Interviewer: The target is Gp37 protein from Pseudomonadota, possibly one domain of it: MASTVEILDAVLQRLQLKLPQLASEYFPESPKNYRLNHPTGALLLSYISSQFDETIDTHFIAQPRTIKLSITVVVRQLNGRGGVIEVLDLARRAVVGFKPPDCKKIRAVSEKFLGQNADLWQYALDISTSGILVEDEEVGTEHPLTVVNYEEAP

The starting design is an 85-residue minibinder: SEHEKELKKARKQAKKIKKEVEELEKKVEAFEGKPGSEEAKNVFEFVLIAFNRMMSFLDEENVEPFKNQKKITERYIDEAEELMQ

Where does it sit?

Designer: Its second helix crosses the target's strands, between charged Arg76 and Asp126. Its second and third helices also meet a target loop bearing Phe27 and Pro31. Every structure and outcome here is a computed prediction, not a laboratory measurement. Edited residues belong to the binder, and the partners they touch belong to the target.

Interviewer: Take Leu48 to Val, Ala50 to Phe and Glu60 to Asp. The originals sit by Asn117, Phe27 and like-charged Asp126, respectively.

Designer: The modelled interface deteriorates sharply. Phe50 reaches Pro28 and Asp60 pairs with Lys112, but binder Phe46 loses Pro31. The added ring may crowd the loop.

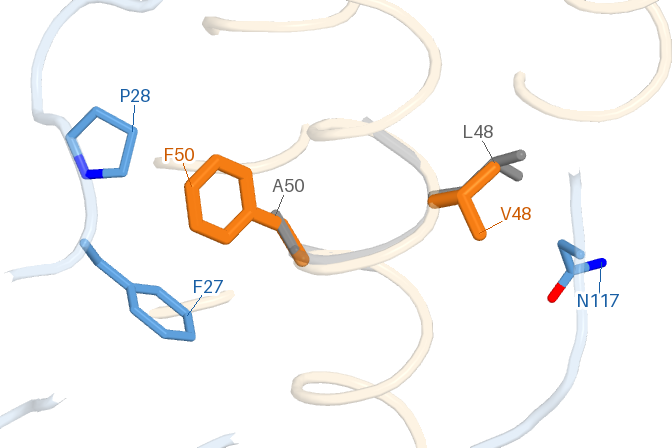
Leu48 to Val and Ala50 to Phe (old gray, new orange) beside target Phe27, Pro28 and Asn117 (blue). Throughout, dashed lines are the polar contacts of just the one model drawn; the text follows the consensus of the predictions, so the two can differ.

Interviewer: What about Phe57 to Tyr and Glu79 to Leu? Phe57 touches target Ile48; Glu79 hydrogen-bonds to Ser30 and touches Lys32.

Designer: This candidate is far inferior by the score. Tyr57 keeps its partner, while Leu79 touches Ser30 and Pro31 without the hydrogen bond, a possible cost.

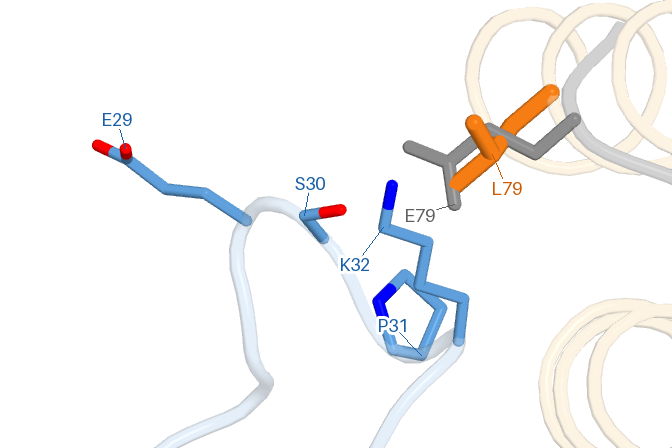
Glu79 to Leu beside target Ser30, Pro31 and Lys32.

Interviewer: Glu45 to Asp, Ile49 to Gln and Arg75 to Met? Glu45 pairs with target Arg76, Ile49 nestles among Phe27, Leu36 and Val74, and Arg75 grazes Glu29.

Designer: The interface deteriorates greatly, with no reliable placement. Burying polar glutamine in a hydrophobic patch may contribute.

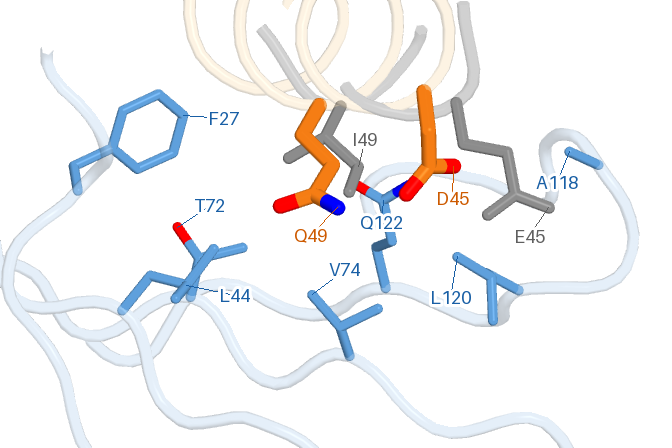
Ile49 to Gln and Glu45 to Asp near target Phe27, Val74 and Leu120.

Interviewer: Glu39 to Asp, Leu48 to Val and Tyr76 to Phe? Glu39 skims Arg35, Leu48 touches Asn117, and Tyr76 hydrogen-bonds to Pro28's backbone.

Designer: Essentially unchanged, so the starting design remains the template, our running best. Asp39 gains a salt bridge to Arg35 and Phe76 loses the hydrogen bond, perhaps cancelling out.

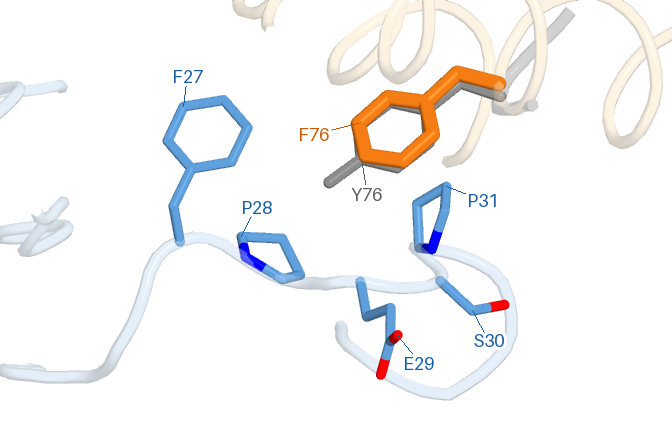
Tyr76 to Phe beside target Phe27, Pro28 and Pro31.

Interviewer: Val43 to Met, Ser56 to Asn and Glu79 to Arg? Val43 touches Pro31, Ser56 grazes Lys112 and Leu114, and Glu79 bonds to Ser30.

Designer: Far inferior by the score. Asn56 meets Leu114, while Met43 and Arg79 touch Pro31. Losing the Ser30 and Lys32 contacts may matter.

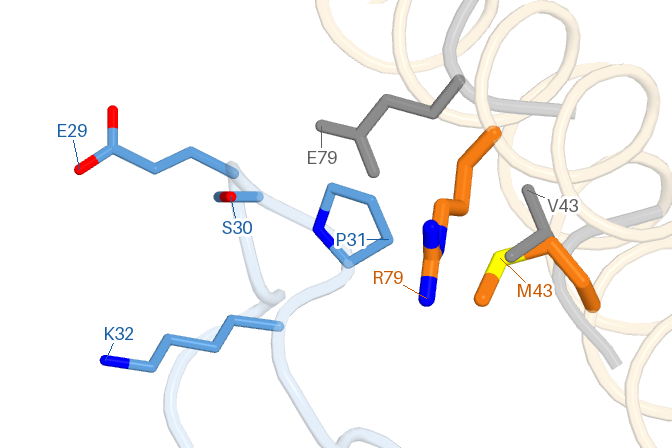
Glu79 to Arg and Val43 to Met around target Pro31 and Lys32.

Interviewer: Asn42 to Val, Ser56 to His and Glu79 to Ser? Asn42 hydrogen-bonds to the backbones of Pro31 and Tyr34.

Designer: The modelled interface deteriorates markedly. His56 reaches Lys112, Leu114 and Ala124, but Val42 cannot make those bonds and Ser79 misses Ser30. The losses plausibly outweigh the gain.

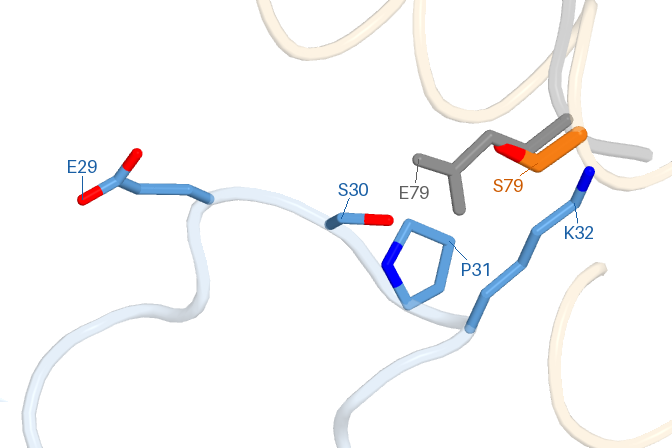
Glu79 to Ser beside target Ser30, Pro31 and Lys32.

Interviewer: Glu38 to Met, Phe46 to Tyr and Arg53 to Glu? Glu38 has no lasting partner, Phe46 sits among Pro28, Pro31 and Tyr34, and Arg53 pairs with Asp126.

Designer: Far inferior, and the binder's position becomes uncertain. A buried hydroxyl or an acid near target Asp126 could be responsible.

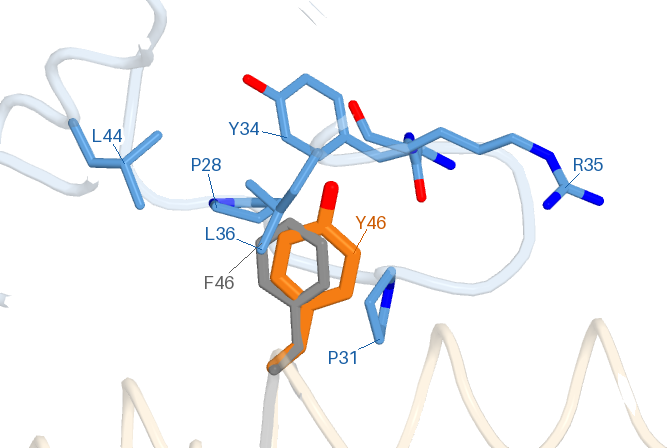
Phe46 to Tyr, overlaid on the template's pose, among target Pro28, Pro31 and Tyr34.

Interviewer: Ile49 to Leu, Asn52 to Val and Glu79 to Ser? Asn52 hydrogen-bonds to Asn117 and Gln122.

Designer: There is a large deterioration. Leu49 adds Leu44 to its partners, but Val52 and Ser79 give up hydrogen bonds, which may cost more.

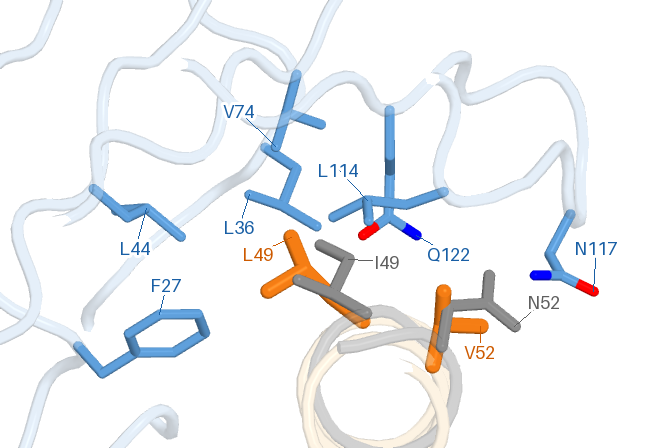
Ile49 to Leu and Asn52 to Val near target Leu44, Asn117 and Gln122.

Interviewer: Asn42 to Tyr, Asp59 to Gln and Glu79 to Lys? Asp59 brushes Lys112; the others bond to the target loop.

Designer: Inferior by the score. Tyr42 bonds to Asn37 instead, Gln59 is unengaged, and Lys79 touches only Pro31. The loop seems less well held.

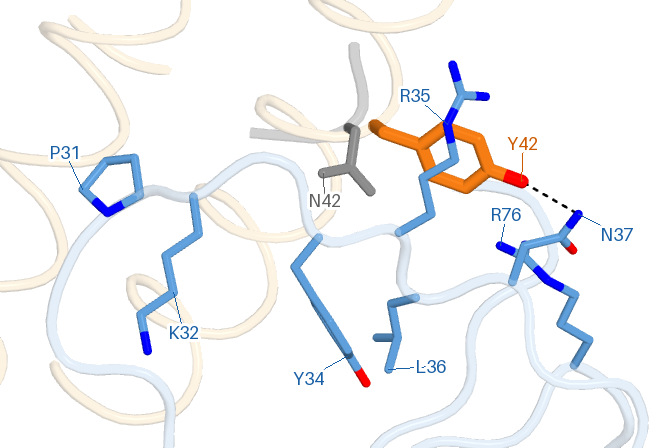
Asn42 to Tyr near target Pro31, Tyr34 and Asn37.

Interviewer: Ser56 to Trp, Phe57 to Met and Gln69 to Gly? Ser56 skims Leu114, Phe57 touches target Ile48, and Gln69 grazes Phe27.

Designer: The interface deteriorates steeply. Trp56 spreads from Ser70 to Leu114, both of which binder Arg53 loses, suggesting crowding. Glycine may also destabilize its helix.

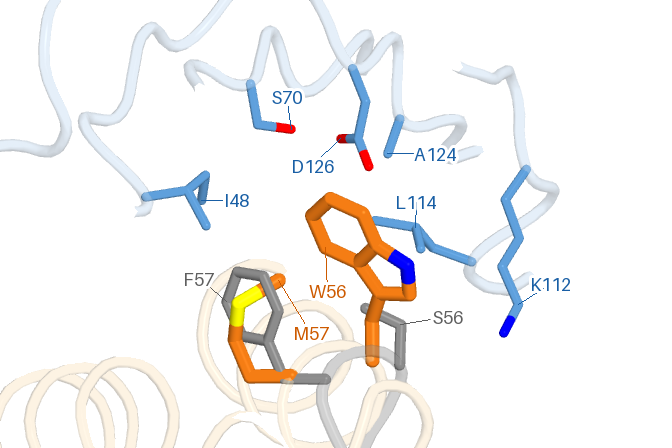
Ser56 to Trp and Phe57 to Met near target Ile48, Ser70 and Leu114.

Interviewer: Glu38 to Gln and Arg53 to Glu? Only Arg53 has steady partners: Ser70, Leu114 and Asp126.

Designer: That candidate is inferior. Glu53 hydrogen-bonds to Ser70 and Thr72, but probably suffers from placing negative charge near Asp126.

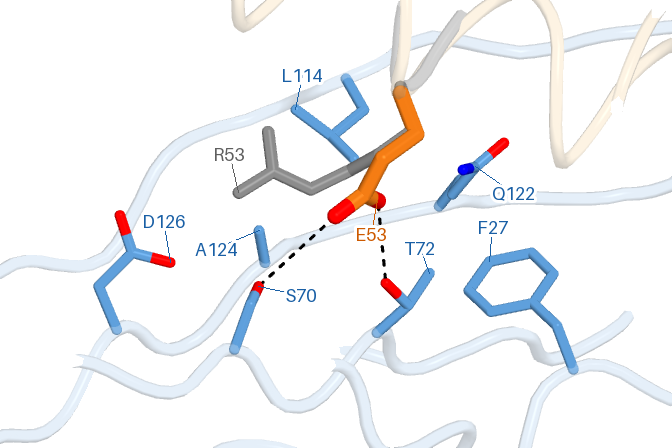
Arg53 to Glu near target Ser70, Thr72 and Asp126.

Interviewer: Asn42 to Gln, Leu48 to Ile and Ser56 to Arg? The originals meet the loop backbone, Asn117 and, faintly, Lys112.

Designer: The modelled interface deteriorates. Arg56 takes Ser70 and Asp126 from binder Arg53 while approaching positive Lys112, and Gln42 loses the backbone bonds. Either could hurt.

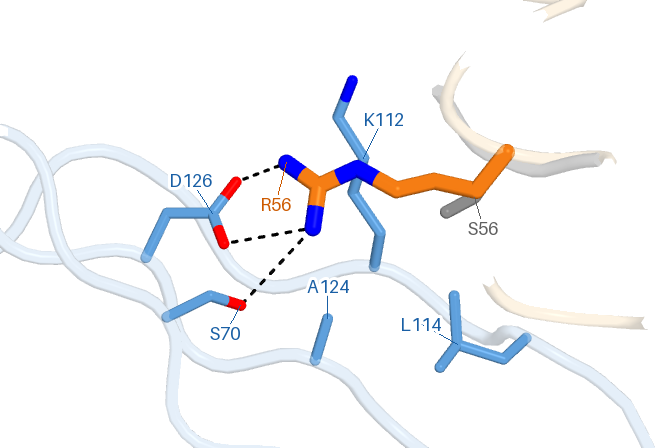
Ser56 to Arg near target Ser70, Lys112 and Asp126.

Interviewer: Glu45 to Asp, Glu79 to Ala and Glu82 to Tyr? These acids engage target Arg76, Ser30 and Lys32, respectively.

Designer: By the score, far inferior. Asp45 keeps its salt bridge, but Ala79 touches only Pro31 and Tyr82 disengages, possibly loosening the hold on the loop.

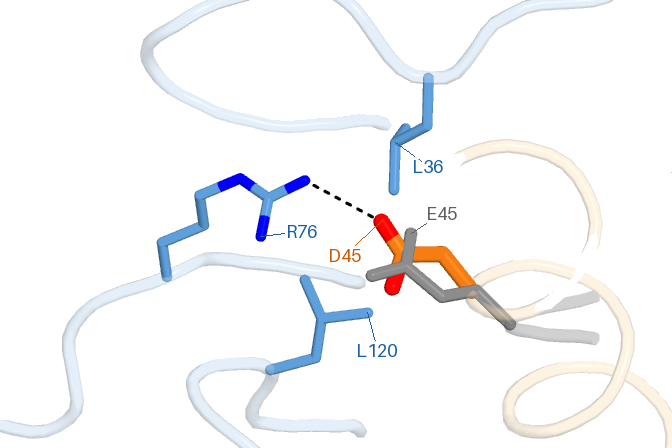
Glu45 to Asp near target Arg76 and Leu120.

Interviewer: Arg53 to Leu, Ser56 to His and Glu82 to Ala? Arg53 pairs with Asp126, Ser56 grazes Lys112 and Leu114, and Glu82 pairs with Lys32.

Designer: The modelled interface improves, and this becomes the template. Leu53 rests against Phe27, while His56 covers Lys112, Leu114 and Ala124 and hydrogen-bonds to Asp126. Ala82 has no steady partner. His56 lacks that bond in the earlier candidate retaining Arg53, so leucine may make room for it, though no edit is isolated.

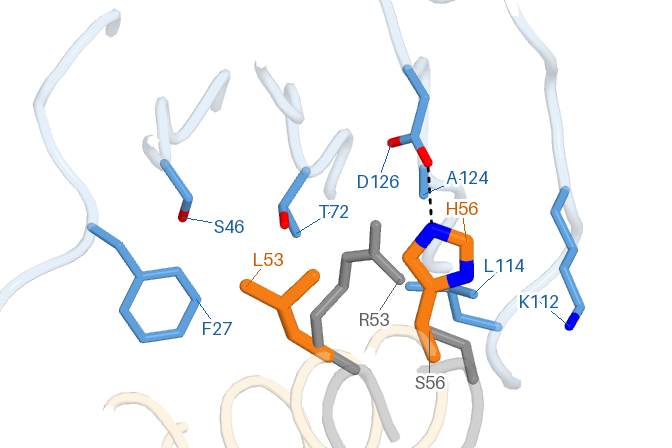
Arg53 to Leu and Ser56 to His near target Phe27, Leu114 and Asp126.

Interviewer: Lys5 to Arg, Leu48 to Asn and Val63 to Pro? Only Leu48 steadily touches the target, at Asn117.

Designer: About level, so the template stays. Asn48 keeps that contact and the others remain unengaged, which may explain it.

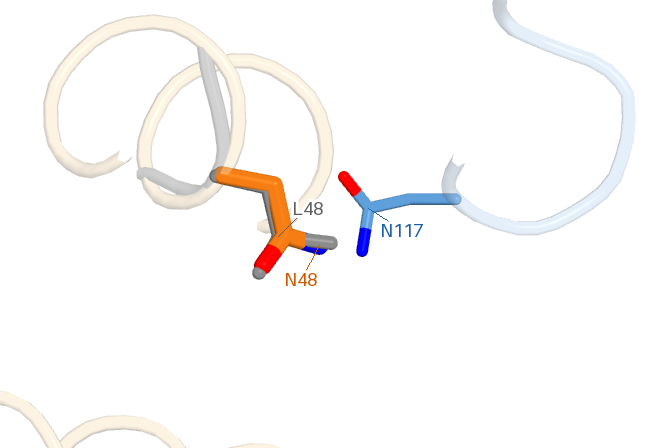
Leu48 to Asn beside target Asn117.

Interviewer: Leu48 to Asn with Tyr76 to Ser? Leu48 meets Asn117; Tyr76 now touches Ser30 and Pro31 and bonds to Pro28's backbone.

Designer: Superior by the score, and both edits join the template. Asn48 keeps Asn117, Ser76 touches Pro31, and binder Val43 and Phe46 regain Pro31. Since the previous Asn48 candidate is level, serine is the likelier contributor, perhaps letting the loop settle closer.

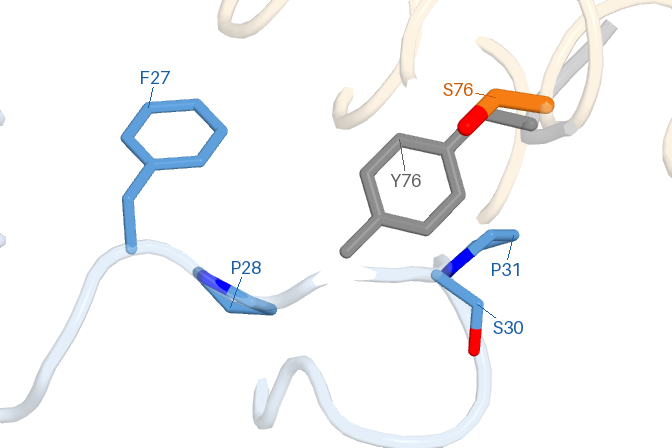
Tyr76 to Ser beside target Pro28, Ser30 and Pro31.

Interviewer: Val43 to Met, Ile49 to Glu and Leu53 to Ile? Val43 touches Pro31, Ile49 sits among Phe27, Tyr34, Val74 and Leu120, and Leu53 meets Phe27.

Designer: The interface deteriorates severely, leaving no dependable arrangement. Burying a charge at binder position 49 is a plausible cause.

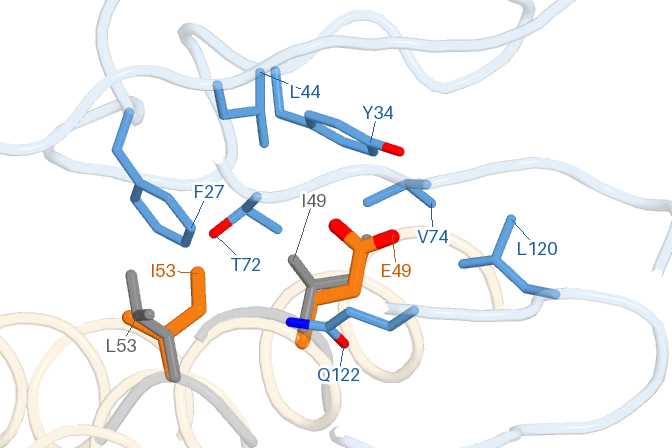
Ile49 to Glu and Leu53 to Ile, overlaid on the template's pose, near target Phe27 and Val74.

Interviewer: Which design is best overall?

Designer: The one carrying Leu48 to Asn, Arg53 to Leu, Ser56 to His, Tyr76 to Ser and Glu82 to Ala. Its interface is confidently predicted and far superior to the start by the score: SEHEKELKKARKQAKKIKKEVEELEKKVEAFEGKPGSEEAKNVFEFVNIAFNLMMHFLDEENVEPFKNQKKITERSIDEAEALMQ

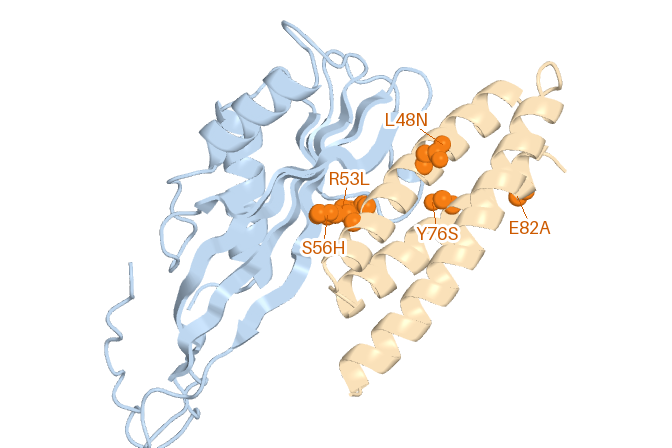
The final complex, with the target pale blue, the binder pale orange and changed side chains as orange spheres.

Interviewer: What does this target want from a binder?

Designer: The predictions favor a hydrophobic center, with binder Phe46, Ile49, Ala50 and Leu53 around target Phe27, flanked by Val43 on Pro31 and Phe57 on target Ile48. Polar binder residues border it: Glu45 pairs with target Arg76, Asn52 bonds to Gln122, and His56 bonds to Asp126. A small serine at binder position 76 appears to suit the loop.

They disfavor candidates with polar residues at binder position 49, an acid at 53, or large rings at 50 or, as tryptophan, at 56. Every candidate replacing binder Asn42 or Glu79 is also inferior, although the final design lacks their original hydrogen bonds, so those contacts cannot fully explain it. Because the edits come in groups, these preferences remain inferences.